# Interface replacements in an antibody Fv against a VOC domain-containing protein

The target is a VOC domain-containing protein from Gammaproteobacteria.

Target sequence: MQFDHIGLVVPDLASGEAYCREVLGLTRFSVAVEDPLQKVWVQFVHDEGGLCYELVAPATEDSPVTQVLKTRRNVINHLAYRVPCLAESAARLRDQRHLPLGPSQPAIAFGGAHVQFFLSPLGHIVELIEAPTA

Starting Fv, with heavy (H:) and light (L:) chains each numbered sequentially: VH: QVQLVQSGAEVKKPGASVKVSCKASGYNFKYYFINWVRQATGQGLEWMGWILPYNGKTGYAQKFQGRVTMTRNTSISTAYMELSSLRSEDTAVYYCARPPNGRGREPLAYWGQGTTVTVSS VL: QSVLTQPPSVSAAPGQKVTISCSGSSSNIGYYIVSWYQQLPGTAPKLLIYDDDERLSGIPDRFSGSKSGTSATLGITGLQTGDEADYYCGTADSSLGGQAVFGGGTKLTVL

Here is the predicted structure of the unmutated complex.
Amino acid sequence: MQFDHIGLVVPDLASGEAYCREVLGLTRFSVAVEDPLQKVWVQFVHDEGGLCYELVAPATEDSPVTQVLKTRRNVINHLAYRVPCLAESAARLRDQRHLPLGPSQPAIAFGGAHVQFFLSPLGHIVELIEAPTA
Amino acid sequence: QVQLVQSGAEVKKPGASVKVSCKASGYNFKYYFINWVRQATGQGLEWMGWILPYNGKTGYAQKFQGRVTMTRNTSISTAYMELSSLRSEDTAVYYCARPPNGRGREPLAYWGQGTTVTVSS
Amino acid sequence: QSVLTQPPSVSAAPGQKVTISCSGSSSNIGYYIVSWYQQLPGTAPKLLIYDDDERLSGIPDRFSGSKSGTSATLGITGLQTGDEADYYCGTADSSLGGQAVFGGGTKLTVL
């Protein structure tokens, strides 16, 4: 597994950007992108060391992240990892007591690559992103 | 192998329209933005707009708003850029391009070979 | 007329180092990530650097990117005659609603 980003659920990208810029001093923003498959707005930001944050805001009322905002649980939402084969890594996570939070789905933010979310036995969310090696 | 293959050179008169095609292969066409960029002879790169083939949504540079239409046909993995009311200033090489894997609609990692459009009277 | 300003040309000898600047504002380079492109004569542009300082896979480490404030810099060490090309910076601009913008380009001559 190779680390990709930390997902942060925010009520809107403007407030997430303001926090990253004004409180954390971050200045390396991507352009915001709507992902109609995942029903979210996404914006990436990097610190000087190259650590990547993914700001995730609901694009619709039925967005999967809307519940996260209502409960305010898991707004530091997930750790994401690139893996060469999603099915194989997902099986290993299930064997290590990770609970799938849904089926794999394509993500436009990752060029249609399939992603899948798991609840870890430590209580945090892990995202797998399928990125076959060349 | 990701590949973008564009239609051939076009010669047009002022006031006409041109439609450039960009056929994609080697990846899932629906899920990547396609950008259009032009370059007049001896000039720099000029961004024109993007299309997301998944839903056909577009965003156009203000300079081209009202003259450019970007469309796609997902069944043949092809994007199109149509520029109307052509002027001599529209003489340029027109490129389609898409982002690298995994990072939204920027930057532009894969480029078509370019389509020369000449507008002359 | 680009909002990003590059020198029109730079030159150096083989084996030397050059830097190519890209000057912008708080609405573009000072907020958005910067990319760098190489365009060899008669070819389409090629992405070199993304996310300010990350090399695309397959790009030699003698190419580097950096950003300070509202200015970005492409560095090229160990110049080769095959590096003779036009170089463009690219980013987005918030005053244009996040639309992409390119610098005017810099012609590198390797003498």

All structures and binding effects described here are computed predictions, not measurements.

## CDR-H3 and the surrounding loops

Design 1 carries H:R105F. H:Arg105 hydrogen-bonds to the backbone of target Ala32. The replacement is predicted to destabilize the complex greatly, and the starting Fv remains the current lead. No reliable pose emerges, but a phenyl ring cannot donate that hydrogen bond, which may explain part of the loss.

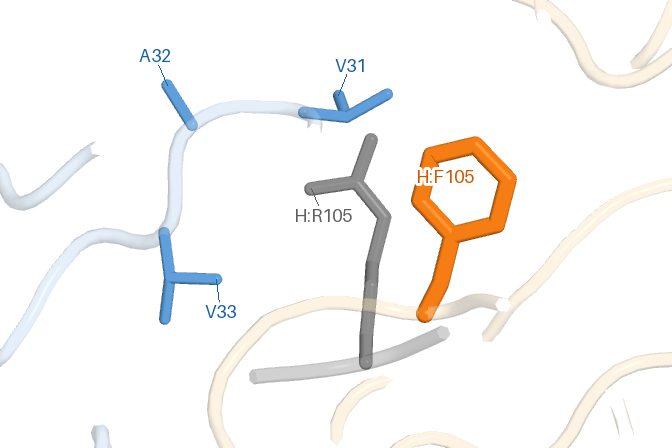
H:R105F beside target Val31, Ala32 and Val33, with the old side chain gray, the new one orange and the target blue. Throughout, dashed lines are the polar contacts of just the one model drawn; the text follows the consensus of the predictions, so the two can differ.

Design 2 combines H:K57H/H:G102V. H:Lys57 forms a salt bridge with target Glu34, while H:Gly102 only grazes target Ala109, Phe110 and Gly111. Strong destabilization is predicted, and the binding geometry is uncertain. A mostly neutral histidine would be a poor partner for glutamate, though the valine could also be responsible.

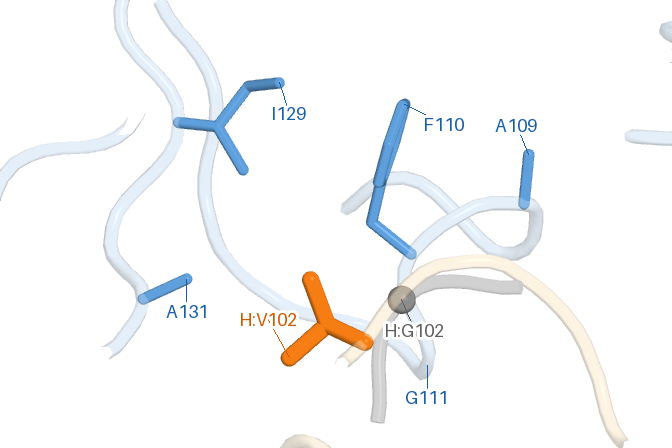
H:G102V with target Ala109, Phe110, Gly111, Ile129 and Ala131.

Design 3 makes H:R103V. H:Arg103 pairs with target Asp4, lies near the like charge of target Arg82 and shares a backbone hydrogen bond with target Ala109. Valine is predicted to destabilize the complex severely. Its contacts cannot be trusted, but a short, branched, nonpolar side chain may suit neither the loop's shape nor its charged surroundings.

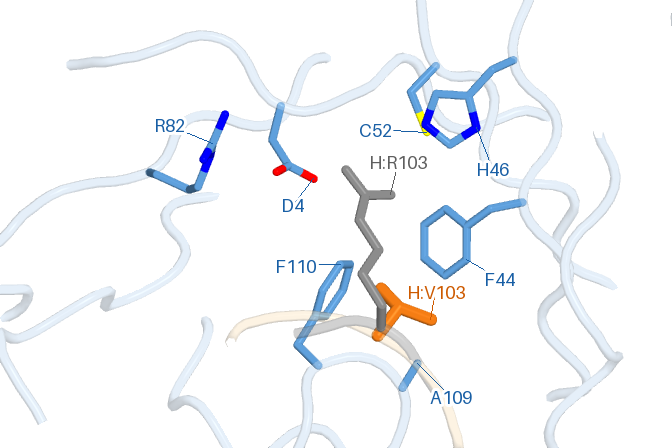
H:R103V among target residues including Asp4, Arg82 and Ala109.

Design 4 introduces H:G104M, at a glycine whose backbone hydrogen-bonds to that of target Ala109. The predicted complex is far less stable, with no dependable placement of the Fv. The loop may rely on backbone angles that glycine adopts most easily.

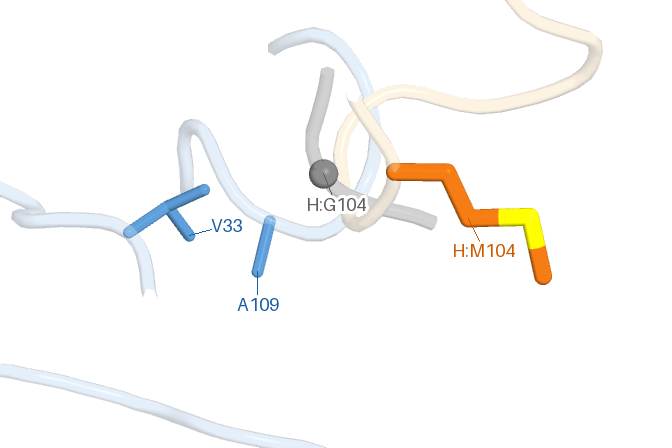
H:G104M near target Val33 and Ala109.

Design 5 pairs H:G102P/L:D51N. H:Gly102 brushes the target's Ala109–Gly111 loop, and L:Asp51 makes a backbone hydrogen bond to target Arg28. Together the replacements are predicted to destabilize the complex greatly. Proline could distort CDR-H3 and asparagine removes a negative charge near the arginine, but the pose is too uncertain to support either explanation.

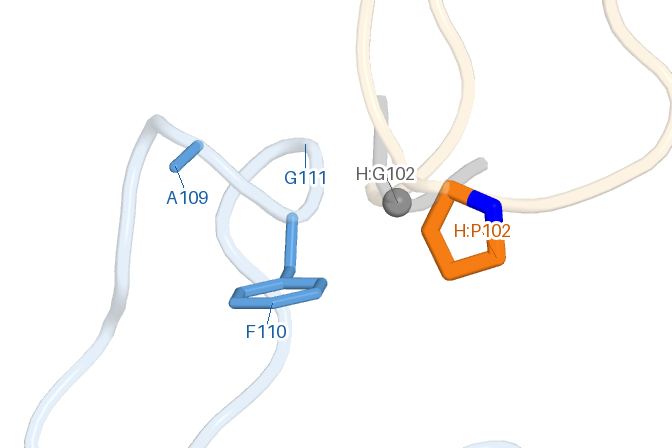
H:G102P alongside target Ala109, Phe110 and Gly111.

Design 6 carries H:G102Y/L:Y31S. Unlike the lightly engaged H:Gly102, L:Tyr31 lies against target Glu17, Arg21 and Phe29, and hydrogen-bonds to Gln43 and the Phe29 backbone. This pair is predicted to destabilize the complex. H:Tyr102 hydrogen-bonds to target Asp4 and meets Phe110, Ile129 and Ala131, so a large residue can fit here. L:Ser31, however, makes only a backbone hydrogen bond to target Arg21, and H:Tyr31 loses target Leu37 and Ile108. These losses probably outweigh the gains.

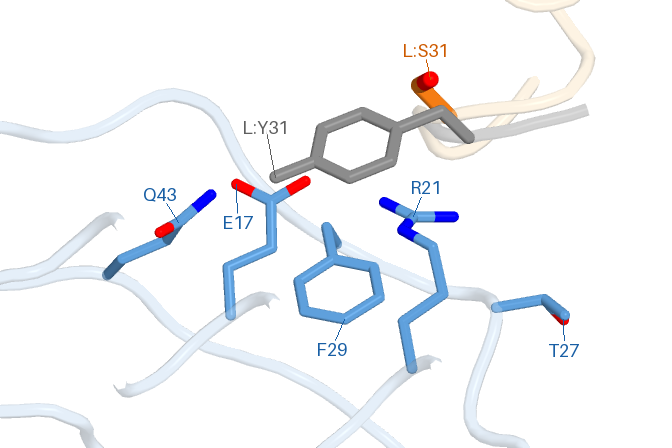
L:Y31S with target Glu17, Arg21, Thr27, Phe29 and Gln43.

## CDR-L3, CDR-H2 and CDR-H1

Design 7 makes L:G98F, where the glycine just reaches target Val31. A large loss of stability is predicted. No credible pose is available to explain it, although the ring may crowd the neighboring loops.

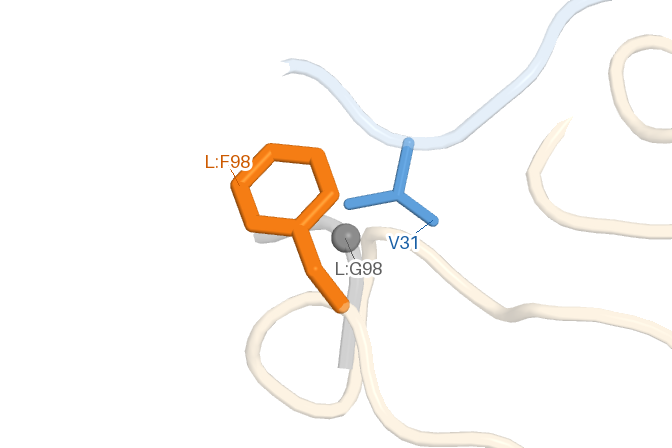
L:G98F next to target Val31.

Design 8 introduces H:Y54N. H:Tyr54 covers a hydrophobic patch formed by target Pro36, Leu37 and Ile108. Asparagine is predicted to destabilize the complex strongly. The new contacts are unresolved, but a small polar amide is likely a poor substitute for a ring on this surface.

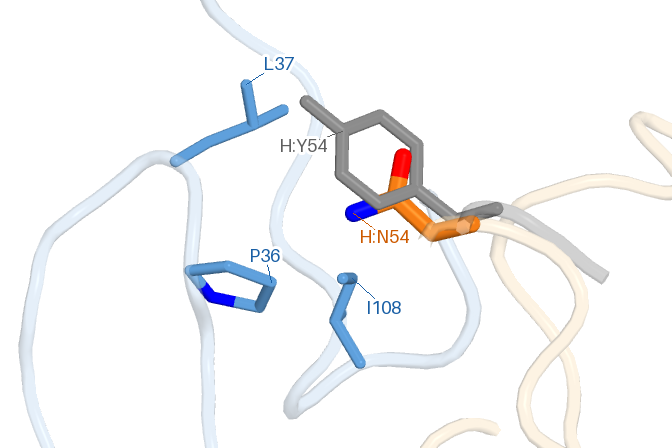
H:Y54N beside target Pro36, Leu37 and Ile108.

Design 9 carries H:Y32L. H:Tyr32 rests against target Gly111 and hydrogen-bonds to its backbone. The replacement is predicted to stabilize the complex, and this design becomes the current lead. H:Leu32 keeps the Gly111 contact without the hydrogen bond, while its neighbor H:Phe33 now reaches target Ile108. The smaller side chain may let CDR-H1 settle more closely against the target loop.

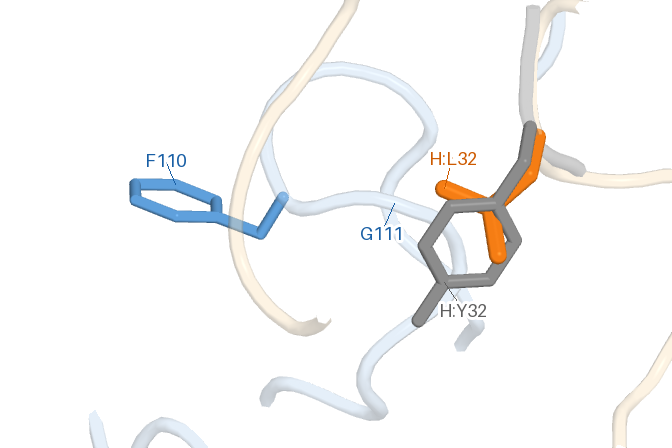
H:Y32L with target Phe110 and Gly111.

Design 10 applies H:L32F to the current lead, in which the leucine touches target Gly111. Predicted stability falls, so leucine stays. H:Phe32 also touches Gly111. Elsewhere, L:Lys67 gains a hydrogen bond to the backbone of target Thr27, and H:Arg103 comes close to the like-charged target Arg82. That repulsion may contribute, and with both aromatic residues trailing leucine, the site seems to prefer a smaller aliphatic group.

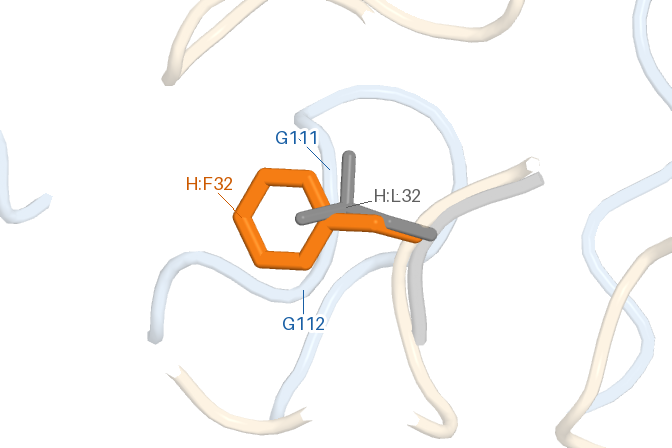
H:L32F near target Gly111 and Gly112.

## Light-chain loops and CDR-H3 along target Arg28–Val33

Design 11 combines H:G104W/L:D52Y. H:Gly104 has its backbone hydrogen bond to target Ala109, and L:Asp52 forms a salt bridge with target Arg28. The combination is predicted to destabilize the complex. Both polar interactions give way to packing, H:Trp104 against target Ser30 and His46, and L:Tyr52 against Arg28. H:Arg103 gains target Asp4 and Phe44, and H:Tyr31 gains target Gly111, but heavy-chain contacts with target Pro36, Leu37 and Ile108 thin out. The Fv appears to shift at the expense of that patch, and either replacement could be the cause.

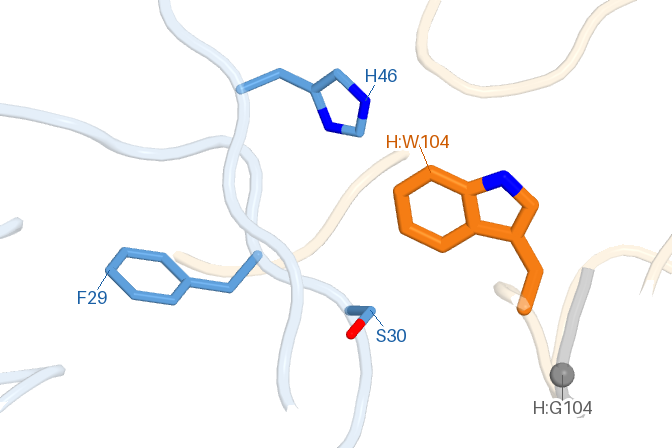
H:G104W with target Phe29, Ser30 and His46, the old binder superimposed on the new pose.

Design 12 makes L:I33F. In the current lead, L:Ile33 contacts target Arg28 and Ser30 and shares a backbone hydrogen bond with Phe29. Phenylalanine is predicted to stabilize the complex and is carried forward with H:Y32L. It preserves those interactions and adds packing against target Phe29 and His46, probably because it reaches farther than isoleucine.

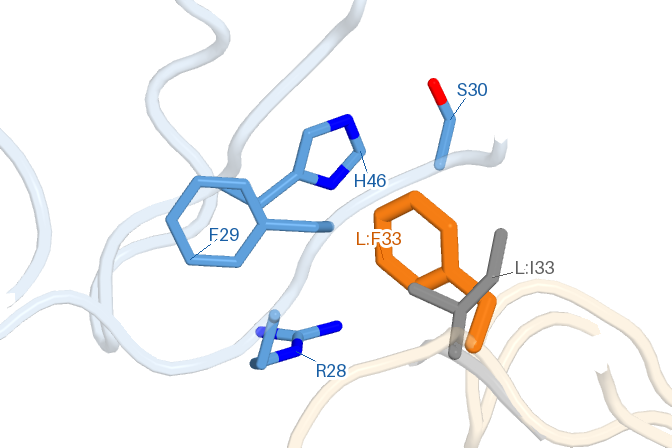
L:I33F among target Arg28, Phe29, Ser30 and His46.

Design 13 pairs H:R103K/H:R105K. As modelled in the current lead, H:Arg103 makes a backbone hydrogen bond with target Gly111, and H:Arg105 leans on target Val31. The prediction is a more stable complex, and both lysines join the current lead. H:Lys103 only skims target Ala109–Gly111, whereas H:Lys105 lies across target Val31 and Val33 and hydrogen-bonds to the Ala32 backbone. Lysine's hydrocarbon stem and polar tip seem well matched to that stretch, though neither replacement can be credited alone.

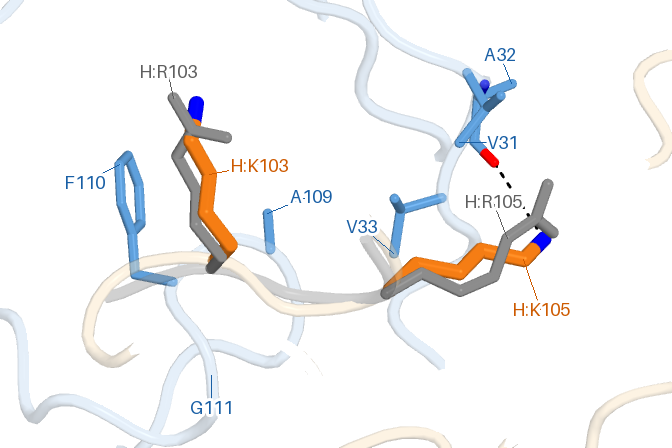
H:R103K/H:R105K with target Val31–Val33 and Ala109–Gly111.

Design 14 introduces H:K105G, at the lysine that engages target Val31, Ala32 and Val33. This is predicted to destabilize the complex, and the lysine is retained. H:Gly105 makes no persistent contact with the target, suggesting that the side chain's packing and hydrogen bond matter.

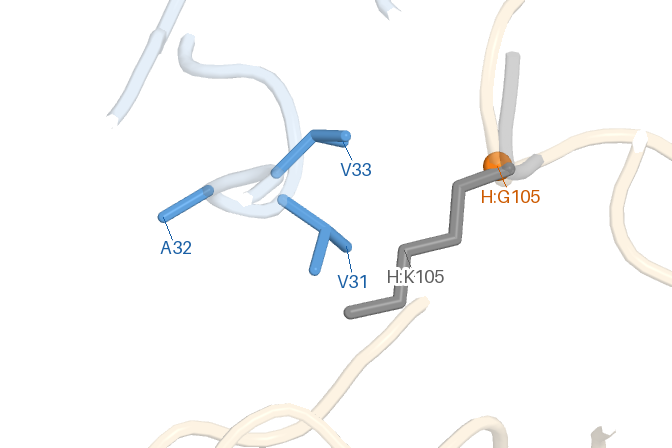
H:K105G beside target Val31, Ala32 and Val33.

Design 15 carries H:E106D/L:F33P. H:Glu106 touches target Val31, and L:Phe33 contacts target Arg28, Phe29, Ser30 and His46, with a backbone hydrogen bond to Phe29. Severe destabilization is predicted. H:Asp106 still touches Val31, but L:Pro33 keeps only the packing against Phe29 and Ser30. Proline's short reach and lack of a backbone NH offer a likely explanation, although the aspartate may contribute.

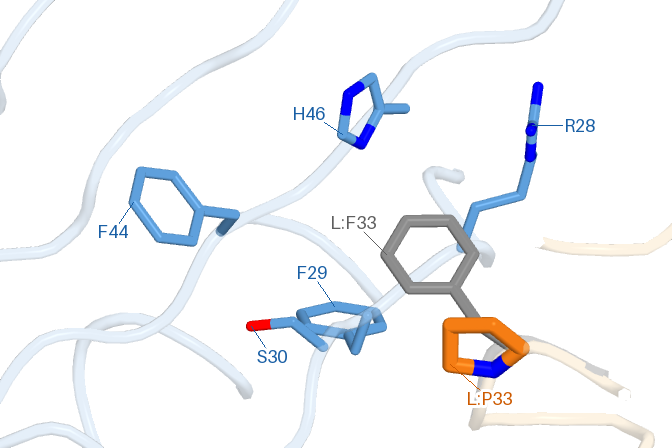
L:F33P with target Arg28, Phe29, Ser30, Phe44 and His46.

Design 16 makes L:F33L, replacing the same ring that spans target Arg28–Ser30 and His46. Predicted stability is essentially unchanged, and the current lead keeps phenylalanine. L:Leu33 reproduces its contacts, including the backbone hydrogen bond, so hydrophobic reach appears to matter more here than aromaticity.

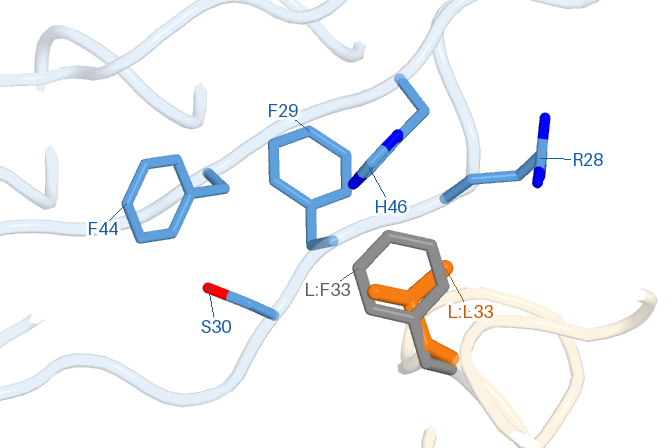
L:F33L with target Arg28, Phe29, Ser30, Phe44 and His46.

## The whole interface

The best overall is design 13, which carries H:Y32L/H:R103K/H:R105K/L:I33F. Its interface is modelled with confidence, and its complex is predicted to be far more stable than that of the starting Fv.

Final sequence: VH: QVQLVQSGAEVKKPGASVKVSCKASGYNFKYLFINWVRQATGQGLEWMGWILPYNGKTGYAQKFQGRVTMTRNTSISTAYMELSSLRSEDTAVYYCARPPNGKGKEPLAYWGQGTTVTVSS VL: QSVLTQPPSVSAAPGQKVTISCSGSSSNIGYYFVSWYQQLPGTAPKLLIYDDDERLSGIPDRFSGSKSGTSATLGITGLQTGDEADYYCGTADSSLGGQAVFGGGTKLTVL

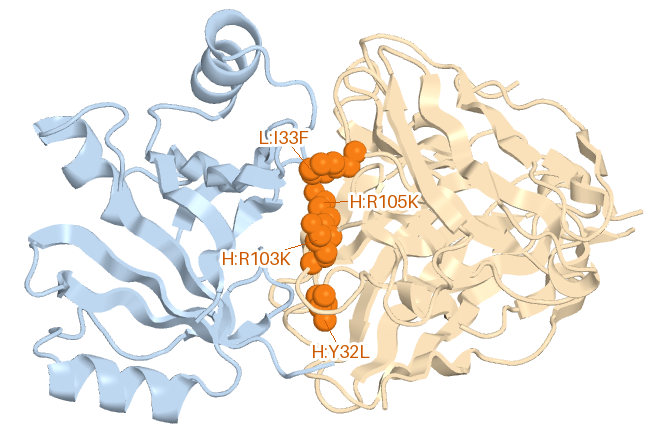
The whole final complex, with the target pale blue, the binder pale orange and the side chains that differ from the start as orange spheres.

Along target Arg28–Val33, the predictions favor backbone hydrogen bonds combined with close packing. L:33 does best with a hydrophobic residue that reaches target His46, either phenylalanine or leucine. H:105 suits a long, flexible hydrogen-bond donor such as lysine. L:Tyr31, L:Tyr32 and H:Glu106 add packing along this stretch. Charge pairs flank it in the best model, with L:Asp52 and L:Asp53 meeting target Arg28, and H:Lys57 meeting target Glu34.

Over target Pro36, Leu37 and Ile108, the favored surface is aromatic and hydrophobic, supplied by H:Tyr31, H:Phe33, H:Leu52 and H:Tyr54. Beside target Gly111, leucine is preferred to an aromatic ring at H:32. CDR-H3 fares best with glycine at H:104 and a long basic residue at H:103.

The predictions argue against phenylalanine or glycine at H:105, valine at H:103, methionine at H:104, asparagine at H:54 and phenylalanine at L:98. Replacing H:Gly102 or L:Tyr31, breaking the flanking salt bridges and placing proline at L:33 also look unfavorable, though that evidence comes only from paired replacements.